Nanobody variants against the UPF0147 protein ENI52_05330

Target, UPF0147 protein ENI52_05330 from Thermoplasmata: MKDEDLKKVFKMLDELSNDISVPRNIRRKAEEAKNILTGKEEPIDVRIASIISMFEELLSDPNIPTHGRTAIYYIISSLDSLTTS

Starting nanobody, numbered sequentially rather than by an antibody scheme: QVQLVESGGGLVQPGGSLRLSCVDSRSISSDELRNWYRQAPGKERELVAALFFSGKARYADSVKGRFTISRDNAKNTVYLQMRDLKPEDTAVYYCNLPTESSWRNAPWGQGTQVTVSS

Predicted structure:
Amino acid sequence: MKDEDLKKVFKMLDELSNDISVPRNIRRKAEEAKNILTGKEEPIDVRIASIISMFEELLSDPNIPTHGRTAIYYIISSLDSLTTS
Amino acid sequence: QVQLVESGGGLVQPGGSLRLSCVDSRSISSDELRNWYRQAPGKERELVAALFFSGKARYADSVKGRFTISRDNAKNTVYLQMRDLKPEDTAVYYCNLPTESSWRNAPWGQGTQVTVSS
């Protein structure tokens, strides 16, 4: 797992959490994801899987604007690439 | 100016098949997330399929098992193979190819019309 790739994902989460063009619940979930990623309670791959699961659950909301959906999918794809299986 | 060219749409009967193509004239990155969206009249655009750069694919439940997303890296082309088409698949189909630099605001093409009617 590359530290530079992890830092890129953190930056994306930070940008999303401050993006007023997306609904507040998405911004809150992005902030929560940042806290999970920097937490020490679980191994990093478990933390990444938890973040992916959280965003996948968020995508079930049909009212998310299209640009928010594309941003979330990009973050999920980036996280998925960090957990090679 | 980024140019995305969708093609392959048309009029088809229920149960039929079409293959959509999306060419990015300026695609230069293996970090592209490859998406197909569709928009029926009076509705919001919805994700149809996403091809992650890991190679994993995600599909909307309404198309799972009928549609397949793929890519040809040599041609910078993304495909959407559609089978067992239904009238509710009628929409304008768009590709959207976000990259690291455009992940929140990737541009859209003009789309390709798919019409499924008897």

All structures here are computed, so every effect on binding is a prediction rather than a measurement.

1. F53I + R58S. Predicted affinity is lower than for the starting nanobody, which remains the parent sequence. In the parent's CDR2, Phe53 lies against target Tyr74, Ser77, Ser78 and Ser81, while Arg58 forms a salt bridge with target Glu56 and leans on Tyr73. The mutant cannot be placed reliably. Isoleucine lacks the flat ring and serine lacks the charge and reach, so either edit could be responsible.

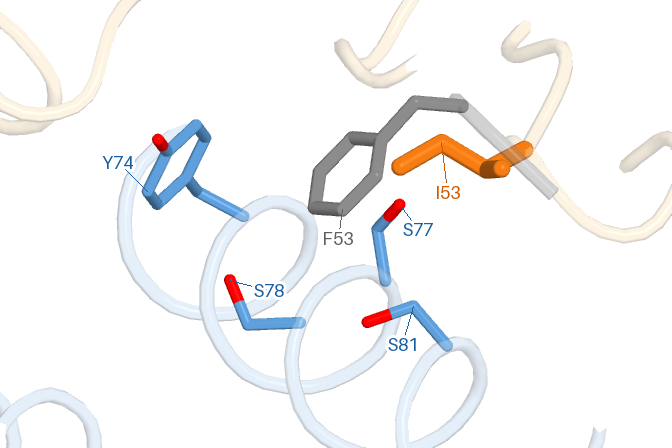
F53I beside target Tyr74, Ser77, Ser78 and Ser81, with the old side chain gray, the new one orange and target residues blue. Only one of the repeated predictions is pictured each time, with dashes for its possible hydrogen bonds; the text counts only contacts that most of the models share.

2. F53M + S54A. Predicted affinity is about the same, and the parent is kept. Binder Met53 retains the contacts with target Tyr74, Ser77 and Ser78, including the backbone hydrogen bond to Ser77. Ala54 gives up serine's hydrogen bond to target Asp80 and touches Ser81 instead. Flexible methionine seems able to cover much of the ring's surface, and contacts gained elsewhere, such as a hydrogen bond from binder Trp103 to target Glu15, may offset the losses.

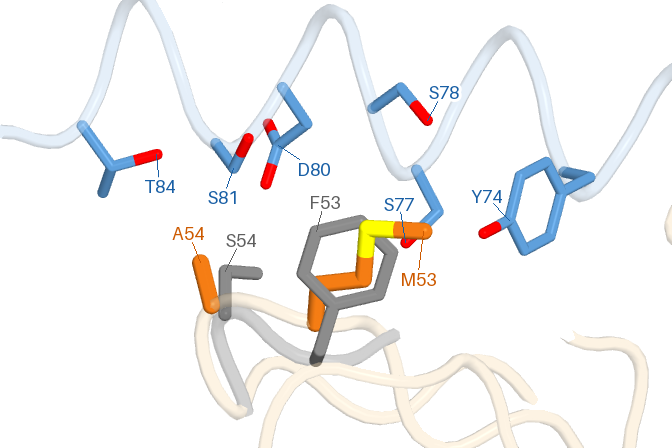
F53M + S54A near target Tyr74, Ser77, Ser78, Asp80 and Ser81.

3. P98V + T99F. This mutant comes out behind in the prediction. In the parent's CDR3, Pro98 rests against target Tyr74 and Thr99 only grazes it. No dependable pose emerges for the mutant. Removing proline's backbone constraint or adding a bulky neighbor might reshape the loop, but the contacts do not settle the cause.

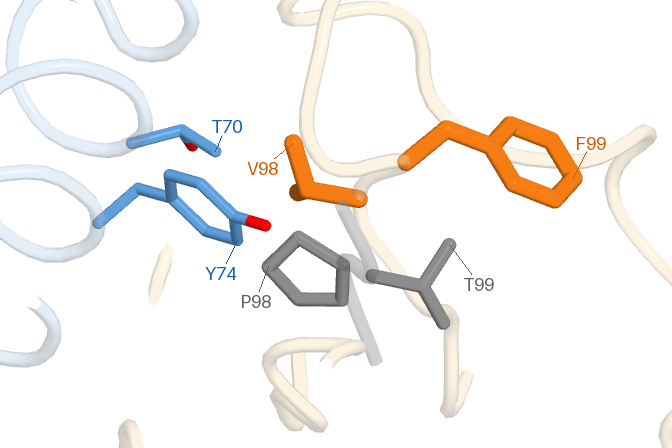
P98V + T99F near target Thr70 and Tyr74.

4. D31N + W103L. The mutant is expected to be a much weaker binder. The parent's Asp31, in CDR1, makes a backbone hydrogen bond to target Tyr74, which asparagine could in principle preserve. Its Trp103, in CDR3, spreads across target Met12, Glu15, Ala71, Tyr74 and Ile75. Leucine is probably too small to cover this largely nonpolar patch, though the mutant's placement is uncertain and the edits are not separated.

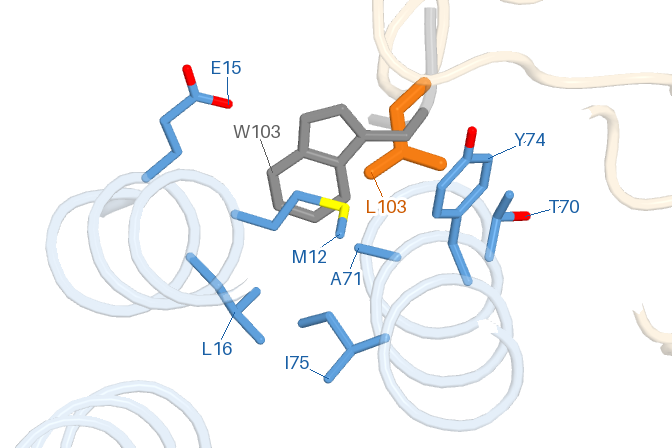
W103L among target Met12, Glu15, Leu16, Ala71, Tyr74 and Ile75.

5. F52M + W103R. Predicted affinity is lower, and the model finds no convincing complex. The parent's Phe52, in CDR2, lies along target Tyr73, Ile76, Ser77 and Asp80. Both edits exchange a rigid aromatic group for a flexible chain. Binder Arg103 could conceivably pair with target Glu15, but it would also bring a charge to Met12 and Ile75, which plausibly suit an indole better.

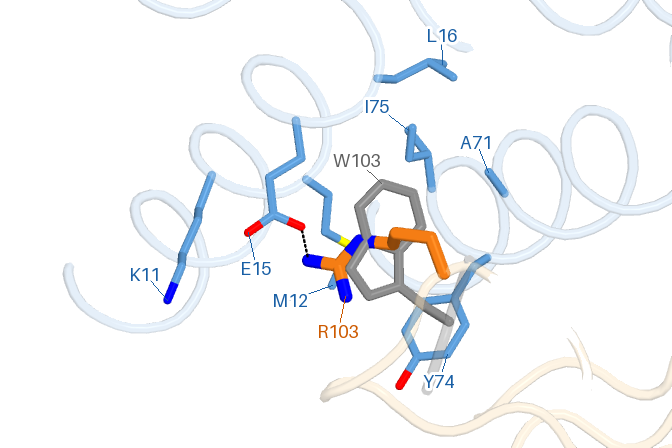
W103R near target Met12, Glu15, Ala71, Tyr74 and Ile75.

6. L33F + E100V. A weaker binder is expected. In the parent, Leu33 of CDR1 nestles against target Tyr73 and Tyr74, while Glu100 of CDR3 has a salt bridge to target Lys8 and a backbone hydrogen bond to Tyr74. The mutant's pose is unresolved. Phenylalanine may crowd the tyrosines, and short valine may remove the charge pair without reaching any other surface.

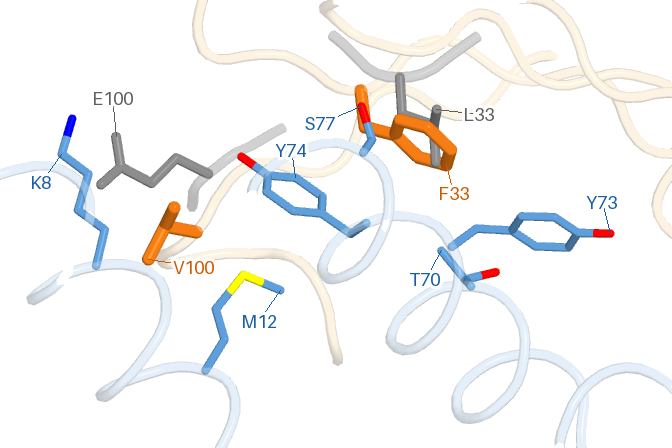
L33F + E100V near target Lys8, Met12, Tyr73 and Tyr74.

7. P98W + S101A. The mutant comes out ahead in the prediction, and both edits enter the parent sequence. Where binder Pro98 meets only target Tyr74, Trp98 also covers Thr70 and Ala71. Binder residue 101 has no lasting target contact as serine or alanine. Elsewhere, binder Trp103 gains a hydrogen bond to target Glu15 and binder Arg104 reaches His67, while framework Trp108 leaves target Thr66. The indole's wider coverage of the helix is the likeliest explanation, although an indirect contribution from Ala101 cannot be excluded.

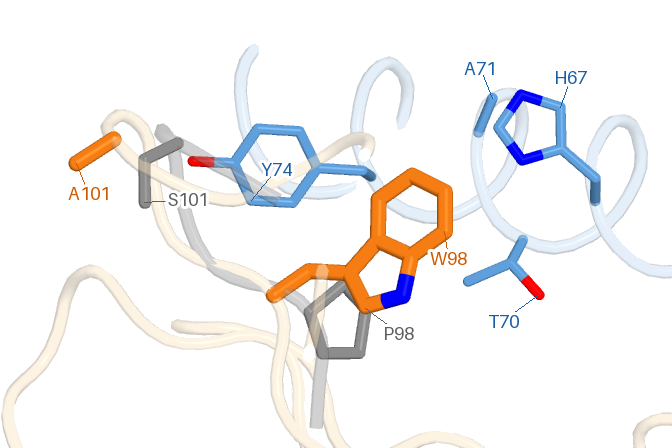
P98W + S101A with target His67, Thr70, Ala71 and Tyr74.

8. K56R + E100F. Predicted affinity is higher, and the parent sequence takes on both edits. Binder Arg56 keeps lysine's salt bridge to target Asp80. Phe100 abandons glutamate's salt bridge to target Lys8 and settles against Lys11, Met12, Glu15 and Tyr74, preserving the backbone hydrogen bond to Tyr74. Binder Trp103 loses touch with Tyr74, reaches target Leu16 and moves its hydrogen bond from Glu15 to Asp19. A ring that buries methionine and the hydrocarbon stems of charged residues may be worth more than the old charge pair, and valine in mutant 6 offers far less such surface. Arginine's share of the gain is unknown.

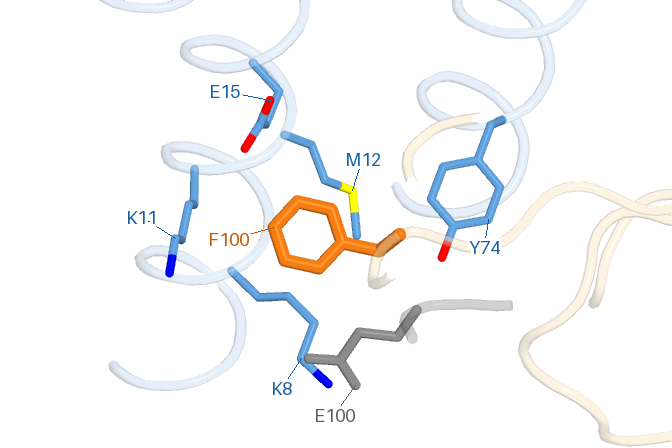
E100F with target Lys8, Lys11, Met12, Glu15 and Tyr74.

9. F52R + F53L. This mutant falls far behind the updated parent in the prediction and has no trustworthy pose. The parent's adjacent phenylalanines cover a helical stretch of the target, Phe52 at Tyr73, Ile76 and Ser77, and Phe53 at Tyr74, Ser77 and Ser78. Arginine would put a charge beside nonpolar Ile76, and branched leucine may fit the surface less well than a ring or methionine.

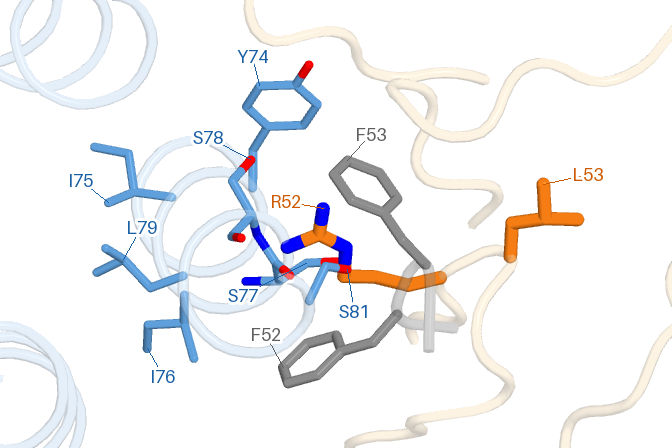
F52R + F53L laid onto the earlier design's pose, near target Tyr74, Ile76, Ser77 and Ser78.

10. L33Q + F53N. Predicted affinity is much lower. The parent's Leu33 and Phe53 both bring nonpolar surface to target Tyr74, with Leu33 also meeting Tyr73. The mutant's position on the target is uncertain. Amides are costly to strip of water unless they find hydrogen-bond partners, which may make them poor replacements here.

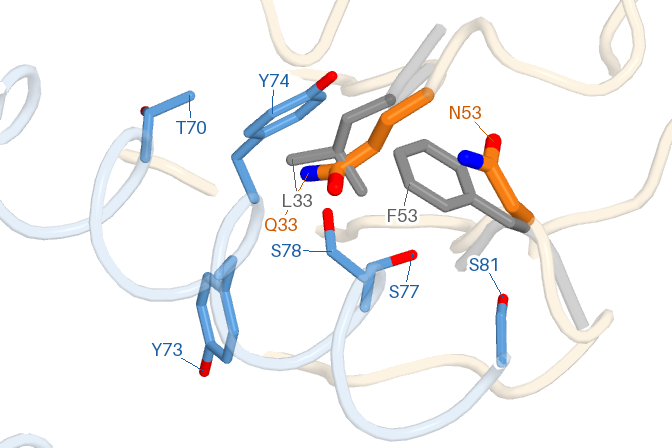
L33Q + F53N laid onto the earlier design's pose, near target Tyr73, Tyr74, Ser77 and Ser78.

11. R58D + W103Q. A much weaker binder is expected, and no reliable complex is obtained. Binder Asp58 would present a negative charge to target Glu56, where arginine supplies a salt bridge. Binder Gln103 might still donate a hydrogen bond to target Asp19, but it lacks the indole's breadth over Met12, Leu16, Ala71 and Ile75. Either change could account for the decline.

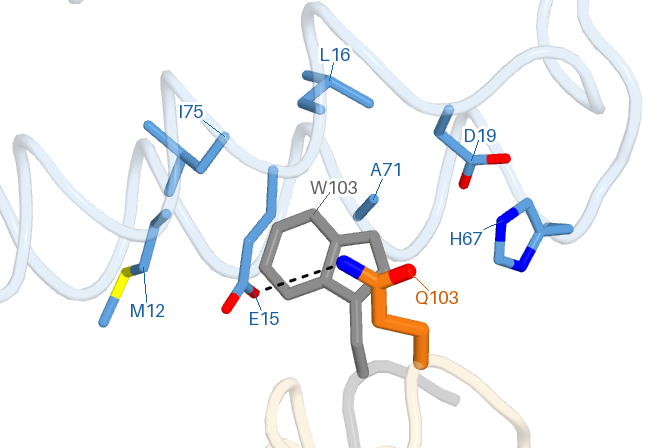
W103Q near target Met12, Glu15, Leu16, Asp19, Ala71 and Ile75.

12. F53A + R58Q. In the prediction, the mutant comes out far behind. Alanine removes the binder ring that covers target Tyr74, Ser77 and Ser78. Glutamine can form hydrogen bonds but cannot reproduce the salt bridge from binder Arg58 to target Glu56. With the mutant's pose in doubt, lost surface and lost charge are both reasonable explanations.

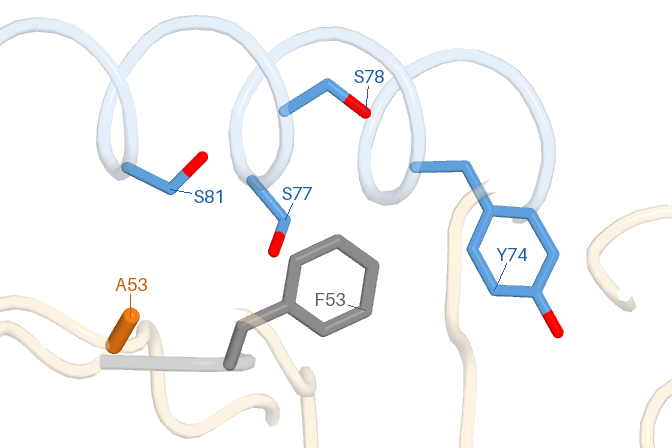
F53A beside target Tyr74, Ser77, Ser78 and Ser81.

13. A50V + F53W. Predicted affinity is far lower, with no credible placement of the mutant. The parent's Ala50, in CDR2, sits against target Tyr73, and its Phe53 against Tyr74, Ser77 and Ser78. Both replacements stay nonpolar but add bulk, suggesting that at least one of these sites has little room to spare.

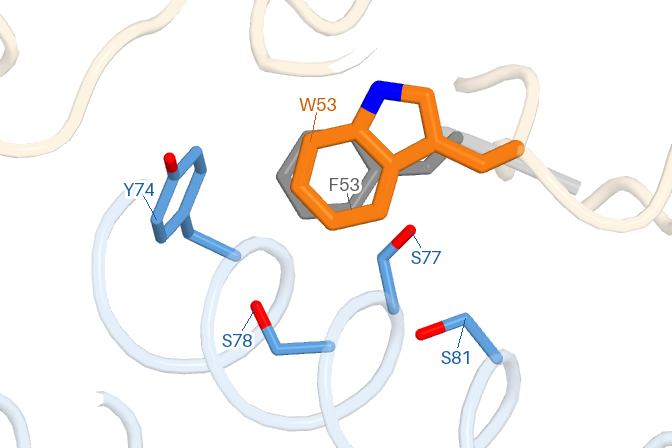
F53W beside target Tyr74, Ser77, Ser78 and Ser81.

14. F53V + R56I. The mutant is expected to be a far weaker binder. Binder Val53 makes no persistent target contact, losing even the backbone hydrogen bond to Ser77. Ile56 touches target Ser77, Asp80 and Ser81 but cannot form arginine's salt bridge. Binder Ser54 also loses its hydrogen bond to Asp80, and Phe52 shifts from target Tyr73 and Ile76 to Tyr74. CDR2 appears to lose its register on the helix, and a new salt bridge from binder Glu32 to target Lys8 does not seem to compensate.

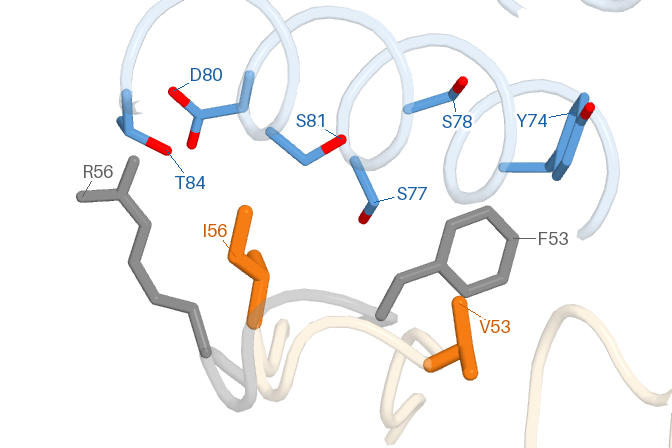
F53V + R56I near target Tyr74, Ser77, Ser78, Asp80 and Ser81.

15. S54N + W98M. Predicted affinity is much lower, and the complex is poorly defined. The parent's Ser54 hydrogen-bonds to target Asp80, and its Trp98 covers Thr70, Ala71 and Tyr74. Methionine may be too narrow to replace the indole. Alanine at binder position 54 is tolerated in mutant 2, so that hydrogen bond looks dispensable, although the larger asparagine could crowd the site.

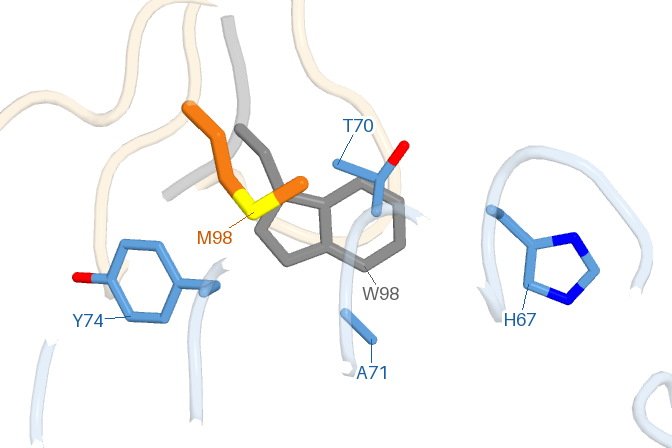
W98M near target His67, Thr70, Ala71 and Tyr74.

16. D31L + W98T. This mutant comes out far behind in the prediction. The parent's Asp31 bonds to target Tyr74 through the backbone, so any harm from leucine may be indirect. Threonine is much too short to span target Thr70, Ala71 and Tyr74 as binder Trp98 does. That fits a preference for a broad ring, but the mutant has no well-supported pose to confirm it.

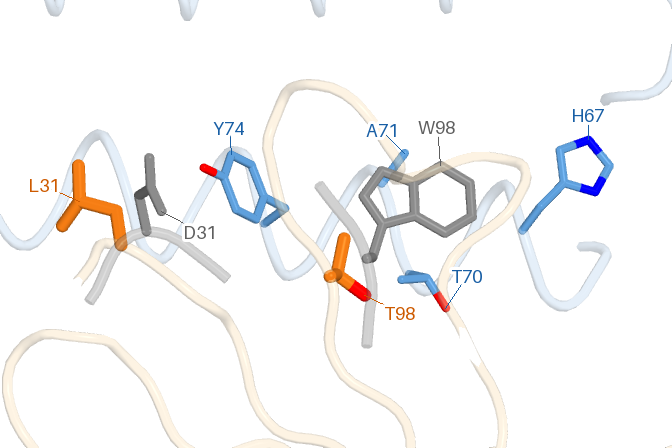
D31L + W98T near target His67, Thr70, Ala71 and Tyr74.

The best design overall is mutant 8, carrying K56R + P98W + E100F + S101A. Its predicted affinity is much higher than that of the starting nanobody, and its modeled interface is of moderate confidence.

Final sequence: QVQLVESGGGLVQPGGSLRLSCVDSRSISSDELRNWYRQAPGKERELVAALFFSGRARYADSVKGRFTISRDNAKNTVYLQMRDLKPEDTAVYYCNLWTFASWRNAPWGQGTQVTVSS

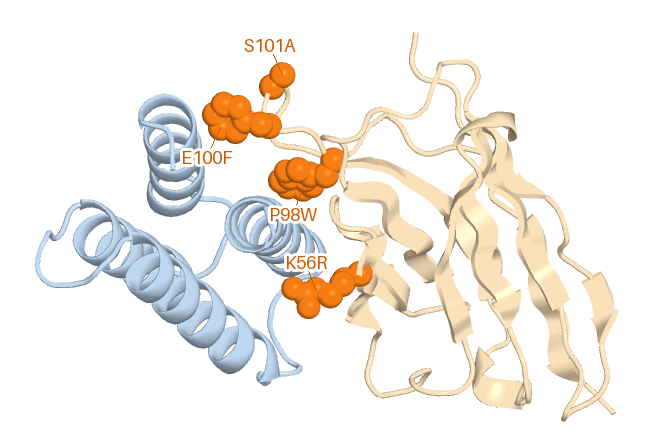
The whole final complex, with the target pale blue, the binder pale orange and side chains that differ from the start as orange spheres.

The predictions favor broad aromatic coverage of the target's helical face around Tyr73 and Tyr74. In CDR3, they favor Trp98 over target Thr70, Ala71 and Tyr74, Phe100 beside target Lys11, Met12 and Glu15, and Trp103 across target Met12, Leu16, Ala71 and Ile75, with a hydrogen bond to Asp19. Binder Phe52 and Phe53 continue this coverage toward target Ile76, Ser77 and Ser78, with methionine a possible alternative at 53. Compact nonpolar residues at binder positions 33 and 50 appear to suit target Tyr73, and positive side chains at binder positions 56 and 58 complement target Asp80 and Glu56, respectively.

The predictions disfavor replacing these binder rings with small, branched or polar side chains, removing either positive charge, and enlarging the residues around target Tyr73 and Tyr74 at binder positions 33, 50 and 53. Because every mutant combines edits, these preferences are inferences from the overall pattern rather than isolated effects.